Student: The target is the CRISPR-associated protein Cas2 from Bacteroidota, possibly a single domain of it. The site mixes bulky aromatics, charged side chains and exposed backbone. How does a nanobody cover the greasy parts while satisfying the polar ones?

Target: MTIYTISYDLSNPGRDYDSLSNAIKSYGNWWHQSGSVWIIASINTNSASIRDYLKQFIDSNDKLFVAKLHGEWAGYGFTKEEYDWMKSKKW

Starting nanobody: QVKLEESGGGLVQAGRSLRLSCAASEHTSKTYQMGWFRQAPGKERESVAVIAVRIGETSYADSVKGRFTISRDNAKKTLYLQMNSLKPEDTAVYYCAAGSGGFGKYDSWGQGTQVTVSS

Computed backbone of the complex, before any changes:
Amino acid sequence: MTIYTISYDLSNPGRDYDSLSNAIKSYGNWWHQSGSVWIIASINTNSASIRDYLKQFIDSNDKLFVAKLHGEWAGYGFTKEEYDWMKSKKW
Amino acid sequence: QVKLEESGGGLVQAGRSLRLSCAASEHTSKTYQMGWFRQAPGKERESVAVIAVRIGETSYADSVKGRFTISRDNAKKTLYLQMNSLKPEDTAVYYCAAGSGGFGKYDSWGQGTQVTVSS
């Protein structure tokens, strides 16, 4: 199980981003951490594959960043469910 | 909410095979993952196999890798579990589940089908 952070900056605020969020949710094990930041858990992928899949749902002027997390993390202000999900990850 | 209905369970000799089916309602457009879970007597329910239904990514418990295969027929909206080389320790109630929310959680569950593997 490998953990990725996904963040984006969408230049056109009027665009329907539901297709992007649905594409991220298609990984099945996801946390929408904030408005434009998601964390997902997946086994059979890598950062480049996630980027290539997701970029088809954004415009050429949009920004998309995908990085693999390597175990150490800290958070503040999250709910118990959010903390428990992150604590449950085996790095 | 999706409605799930399992079938295909029964009594089978060790070494034999079973195929479980799970029919899903027409409200599956917001389902992002489906899976098979099992609960043996006195044990907690455990994940057996999971599929990210839109991208086809699959994941298996170590105890079933190479023996079980999860698949989905998108036209029939049916989830399958092909269980080969069954062992007595595979004896459990098997549940189909679907998730539409976050955190890898499953919010819709079938009633379960009993699989009993005799030695």
């Amino acid at each position: 199980m490998t953990i990725y952070t996904i963040s984006y900056d969408l230049s056109n605020p009027g665009r329907d981003y539901d297709s992007l969020s649905n594409a991220i949710k298609s990984y099945g094990n996801w946390w929408h951490q904030s408005g434009s930041v998601w964390i997902i858990a997946s086994i059979n992928t890598n950062s480049a594959s996630i980027r290539d899949y997701l970029k088809q749902f954004i415009d050429s002027n949009d920004k998309l960043f995908v990085a693999k997390l390597h175990g150490e993390w800290a958070g503040y202000g999250f709910t118990k469910e959010e903390y428990d999900w992150m604590k449950s990850k085996k790095w | 909410q999706v409605k799930l209905e399992e079938s295909g369970g029964g009594l089978v000799q060790a070494g034999r095979s079973l195929r479980l089916s799970c029919a899903a309602s027409e409200h599956t457009s917001k389902t992002y993952q489906m899976g098979w879970f099992r609960q043996a007597p006195g044990k907690e329910r455990e994940s057996v196999a999971v599929i990210a239904v839109r991208i086809g990514e699959t994941s298996y418990a170590d105890s079933v890798k190479g023996r079980f295969t999860i698949s989905r027929d998108n036209a029939k909206k049916t989830l399958y579990l092909q269980m080969n080389s069954l062992k007595p320790e595979d004896t459990a109630v098997y549940y189909c589940a679907a998730g539409s929310g976050g955190f890898g959680k499953y919010d819709s569950w079938g009633q379960g089908t009993q699989v009993t593997v005799s030695s």

Tutor: We can examine that edit by edit, numbering each chain sequentially rather than by an antibody scheme. All structures and binding effects here are computed, not measured, and may be mistaken.

Student: The start is our working design. Does I55V+F103A bind better or worse?

Tutor: Worse; predicted binding drops. The binder's I55, in CDR2, lies against target Y27 and Y53. Its F103, in CDR3, nestles among target W31, E81, E82 and W85, with backbone hydrogen bonds to W30 and W85. The variant has no reliable placement. Both edits remove hydrophobic surface, but their effects cannot be separated.

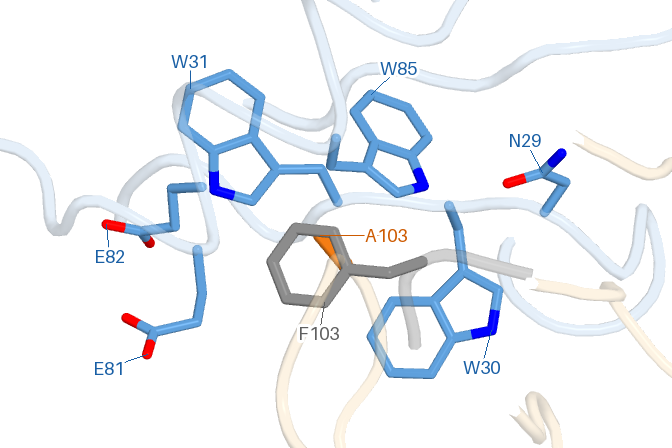
F103A beside target W30, W31 and W85, with the old side chain gray, the new one orange and the target blue, as in all close-ups. Throughout, dashed lines are the polar contacts of just the one model drawn; the text counts only contacts that most of the models share.

Student: Which way does F103V alone shift affinity?

Tutor: Downward, by the prediction, and the complex is again uncertain. Valine is hydrophobic, but probably too short to replace a flat ring against the target's tryptophans.

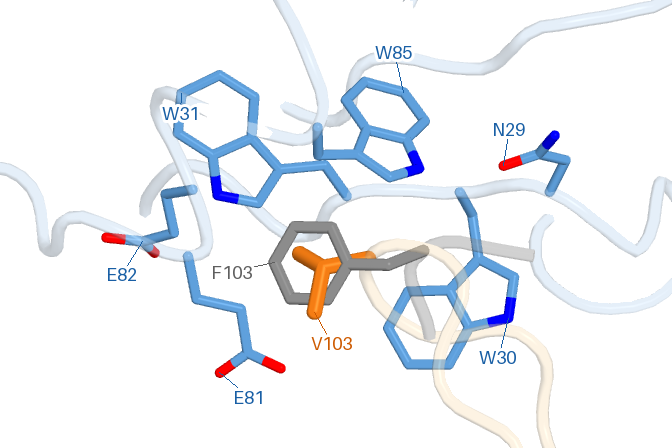
F103V with target W31, E81, E82 and W85.

Student: Would Y32D bind weaker or stronger?

Tutor: Weaker, the prediction says. Y32, in CDR1, hydrogen-bonds to target N22 and rests against K25 and S26 on a helix. No dependable arrangement emerges with aspartate. It might seem to suit the target's lysine, but it gives up the ring and its reach.

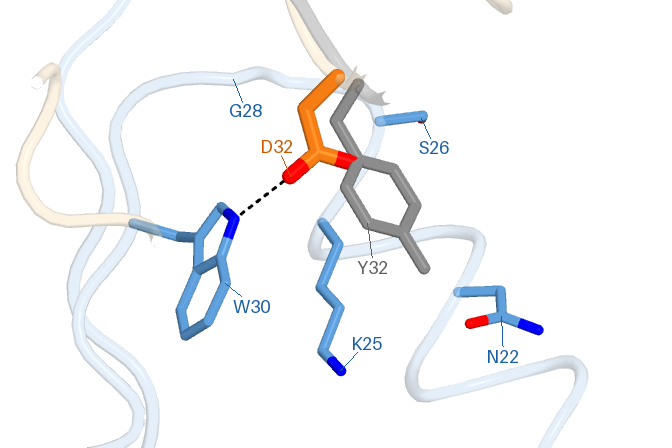
Y32D with target N22, K25 and S26.

Student: What change is expected from Y32K+G104K?

Tutor: A predicted decrease, with no trustworthy docking. Y32's ring goes, and a positive charge arrives near target K25. CDR3's G104, whose backbone bonds to target N29, also gains a long side chain. Either could be responsible.

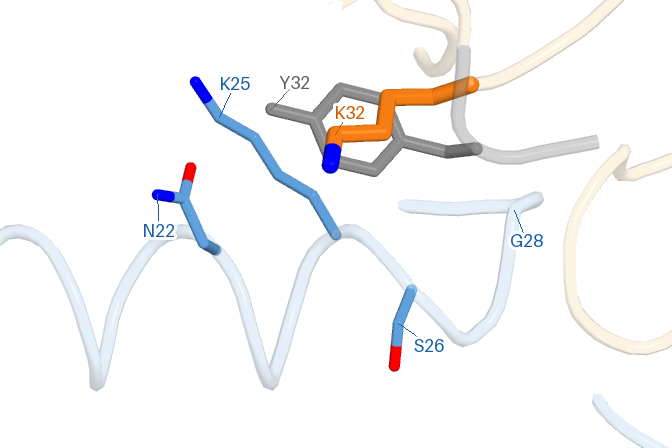
Y32K with target N22, K25, S26 and G28.

Student: Is G101V better or worse?

Tutor: Neither; predicted binding is about the same. This CDR3 position only grazes target W30 with either residue, so valine seems to add nothing useful.

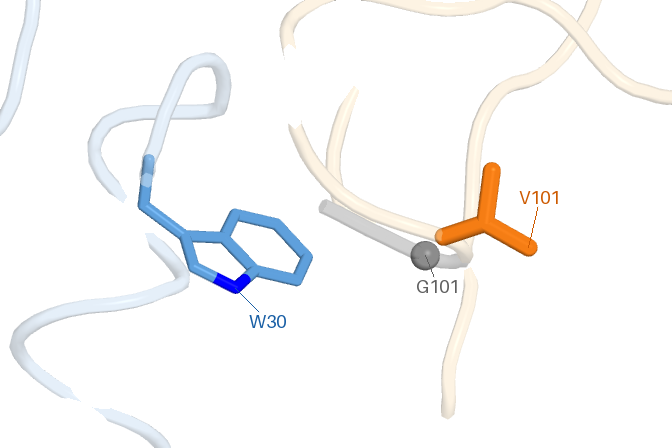
G101V beside target W30.

Student: In which direction does I55Y move affinity?

Tutor: Modelled affinity falls, and the binding geometry is unresolved. A tyrosine might stack with target Y27 and Y53, but perhaps it is too large or polar for the spot isoleucine fills.

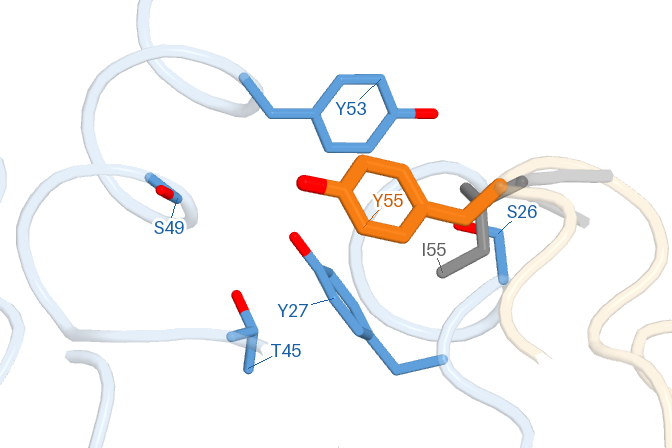
I55Y with target S26, Y27 and Y53.

Student: Is S59G weaker or stronger?

Tutor: Roughly equal, as computed. Both serine and glycine just brush target I43 from CDR2, so the hydroxyl appears dispensable.

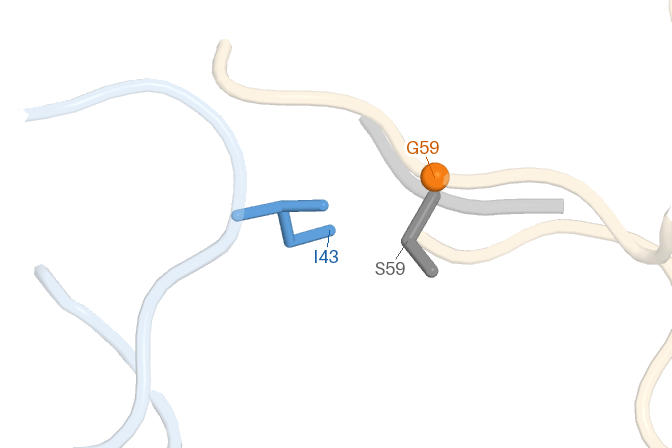
S59G beside target I43.

Student: What should I expect from F103W?

Tutor: A decrease in predicted affinity, with no convincing complex. Tryptophan keeps the aromatic character but is larger. Since valine also fares worse, I infer that the space by target W31 and W85 is selective for size and shape.

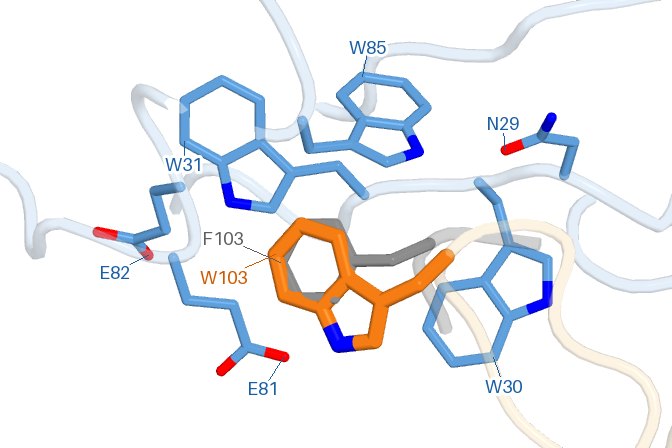
F103W with target W30, W31, E82 and W85.

Student: Does Q33P+G104S bind better or worse?

Tutor: Worse in the prediction, and its placement is doubtful. Q33, in CDR1, sits against target G28. Proline restricts the backbone there, while serine may disturb G104's bond to target N29. Neither edit is isolated.

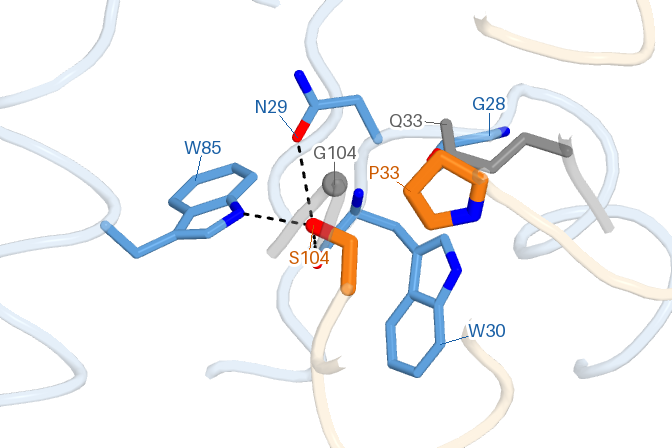
G104S and Q33P with target G28, N29 and W30.

Student: Which way does G104L alone push affinity?

Tutor: Downward, as modelled, without a settled binding mode. Glycine allows close approach and unusual backbone angles, and the bond to target N29 may need one or both.

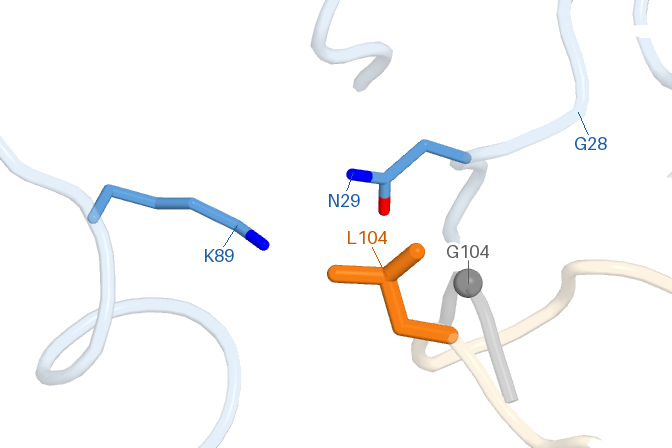
G104L with target G28, N29 and K89.

Student: Would T58Q be weaker or stronger?

Tutor: Probably neither, by the prediction. This CDR2 position trades a glancing contact with target N44 for one with I43, and binder Y32 loses contact with target S26. It looks peripheral, and the start remains the working design.

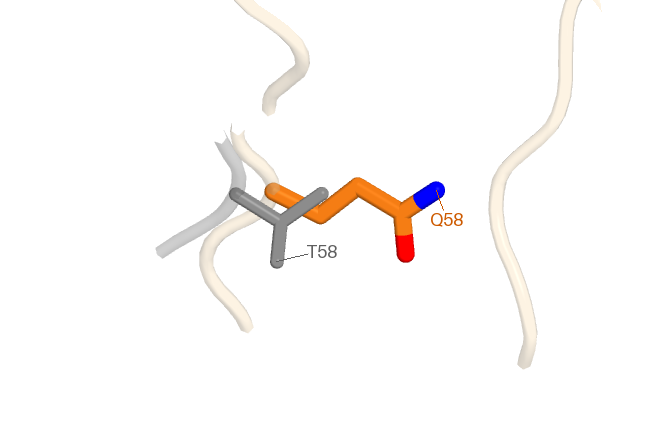
T58Q, with no target residue close enough to be drawn.

Student: What is the expected change for Q33I+E57Q?

Tutor: A large predicted increase, making this the working design. I33 covers target G28 as glutamine did. Q57, in CDR2, keeps glutamate's hydrogen bonds to target S42 and the backbone of I43. The new bonds appear in CDR3, where the backbones of S100 and G101 engage target W30.

Isoleucine may suit the bare surface of a glycine, and a neutral amide is cheaper to bury than a carboxylate. But the local contacts don't explain the gain, and neither edit can take the credit alone.

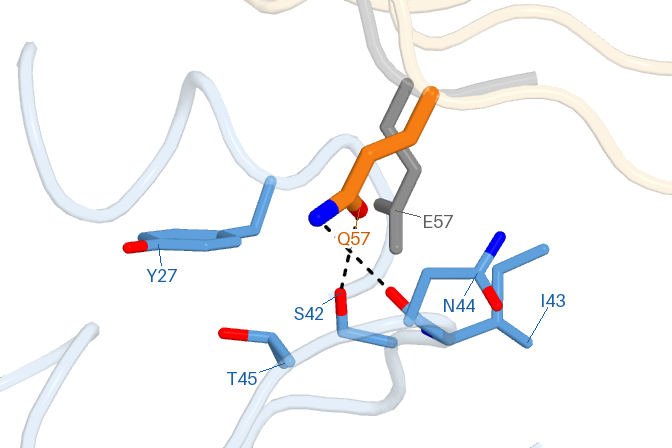
E57Q with target Y27, S42, I43 and N44.

Student: From there, is I33S+G104L better or worse?

Tutor: Far worse; predicted binding drops sharply. S33 still meets target G28, with a smaller, polar side chain. L104 leans on target N29, but the backbone hydrogen bond is gone, and extra contact between binder K105 and target E81 doesn't compensate. G104L is unfavorable alone in the starting design, so it probably contributes; serine's share is unknown.

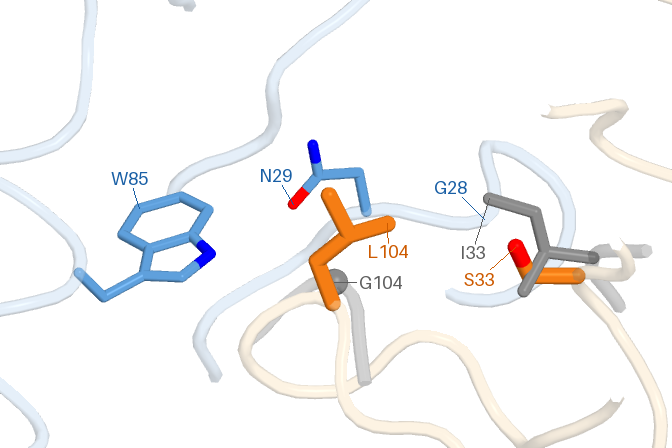
G104L and I33S with target G28, N29 and W85.

Student: Which direction does G102R take affinity?

Tutor: Upward, according to the prediction. Glycine at this CDR3 position hardly reaches target W30. Arginine lies against it and forms a salt bridge with target E81. A long side chain with a positive tip plausibly suits an aromatic ring next to an acid. The working design now carries R102 too.

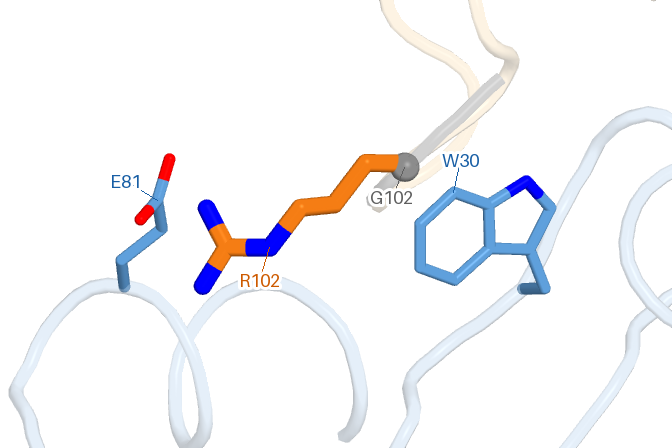
G102R with target W30 and E81.

Student: Would R102G+K105E bind weaker or stronger?

Tutor: Weaker, as computed. Returning to glycine removes arginine's contact with target W30 and its bridge to E81. K105, in CDR3, also bridges to target E81, and glutamate puts like charges together instead. Repulsion is plausible, though losing arginine could account for the drop by itself.

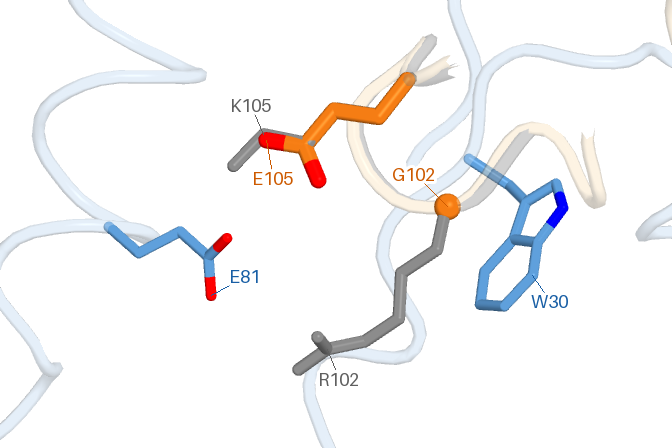
R102G and K105E with target W30 and E81.

Student: What change do you expect from I55L+S100F?

Tutor: None to speak of in predicted affinity. L55 touches target S26, Y27 and Y53, just as isoleucine does in the working design. F100 keeps the backbone bond to target W30 and adds contact with K25 and W30, while binder Q57 meets target Y27. However, binder R102 loses its salt bridge, and binder Y32 no longer presses against target N22. Gains and losses may cancel, and neither edit is kept.

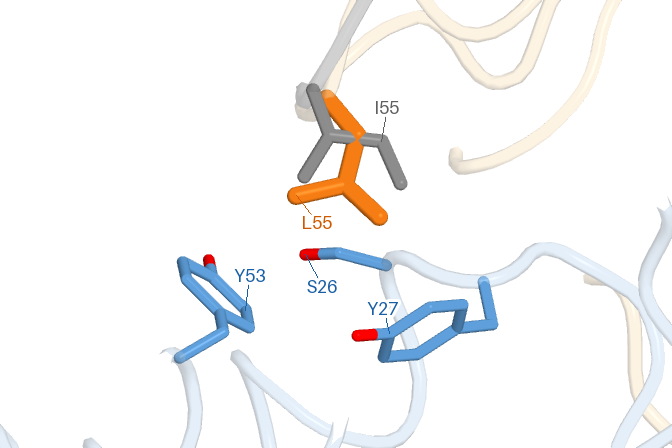
I55L with target S26, Y27 and Y53.

Student: Is F103D better or worse?

Tutor: Far worse; predicted binding falls steeply, and no credible complex forms. Aspartate removes the ring from target W31 and W85 and would bring negative charge toward E81 and E82. Both effects probably hurt.

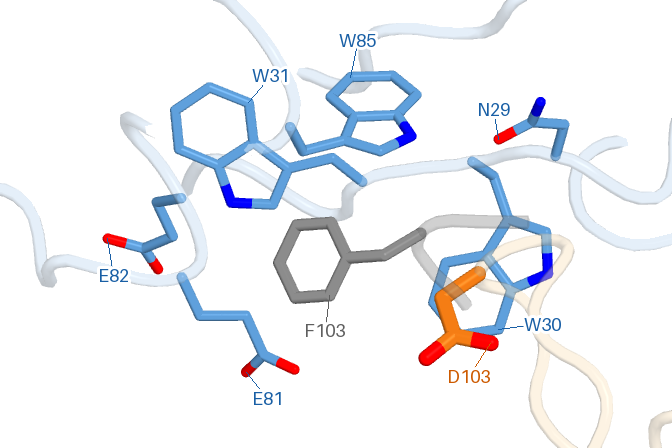
F103D laid onto the earlier design's pose, with target W31, E81, E82 and W85.

Student: Which design comes out best overall?

Tutor: Q33I+E57Q+G102R. It is predicted to bind far better than the start, with moderate confidence in its interface.

Final nanobody: QVKLEESGGGLVQAGRSLRLSCAASEHTSKTYIMGWFRQAPGKERESVAVIAVRIGQTSYADSVKGRFTISRDNAKKTLYLQMNSLKPEDTAVYYCAAGSGRFGKYDSWGQGTQVTVSS

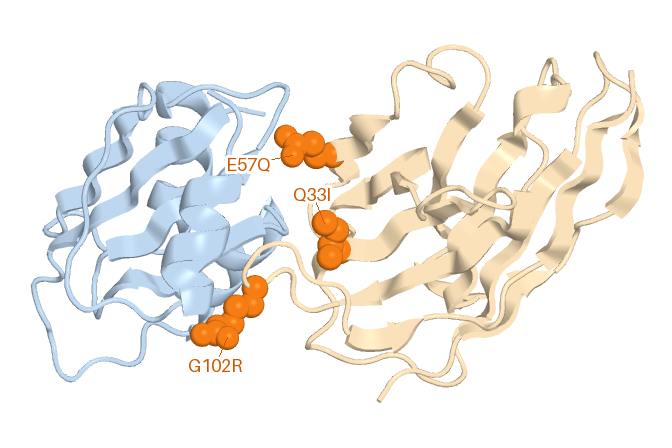
The whole final complex, with the target pale blue, the binder pale orange and the side chains that differ from the start as orange spheres.

Student: So what does this target want from a binder?

Tutor: The predictions favor a CDR3 whose backbone bonds to target N29 and W30, with phenylalanine at 103 against target W31 and W85, and glycine at 104. They favor positive charge near target E81: arginine at 102, with lysine retained at 105.

In the other loops, they favor tyrosine at 32 along the target helix, a medium aliphatic side chain at 55 against target Y27 and Y53, and I33 together with Q57, facing target G28 and S42 respectively. Binder positions 58, 59 and 101 tolerate the substitutions tried, without benefit.

They argue against shrinking, enlarging or charging F103, adding bulk at 104, putting aspartate at 32 or tyrosine at 55, and bringing acids toward the target's glutamates.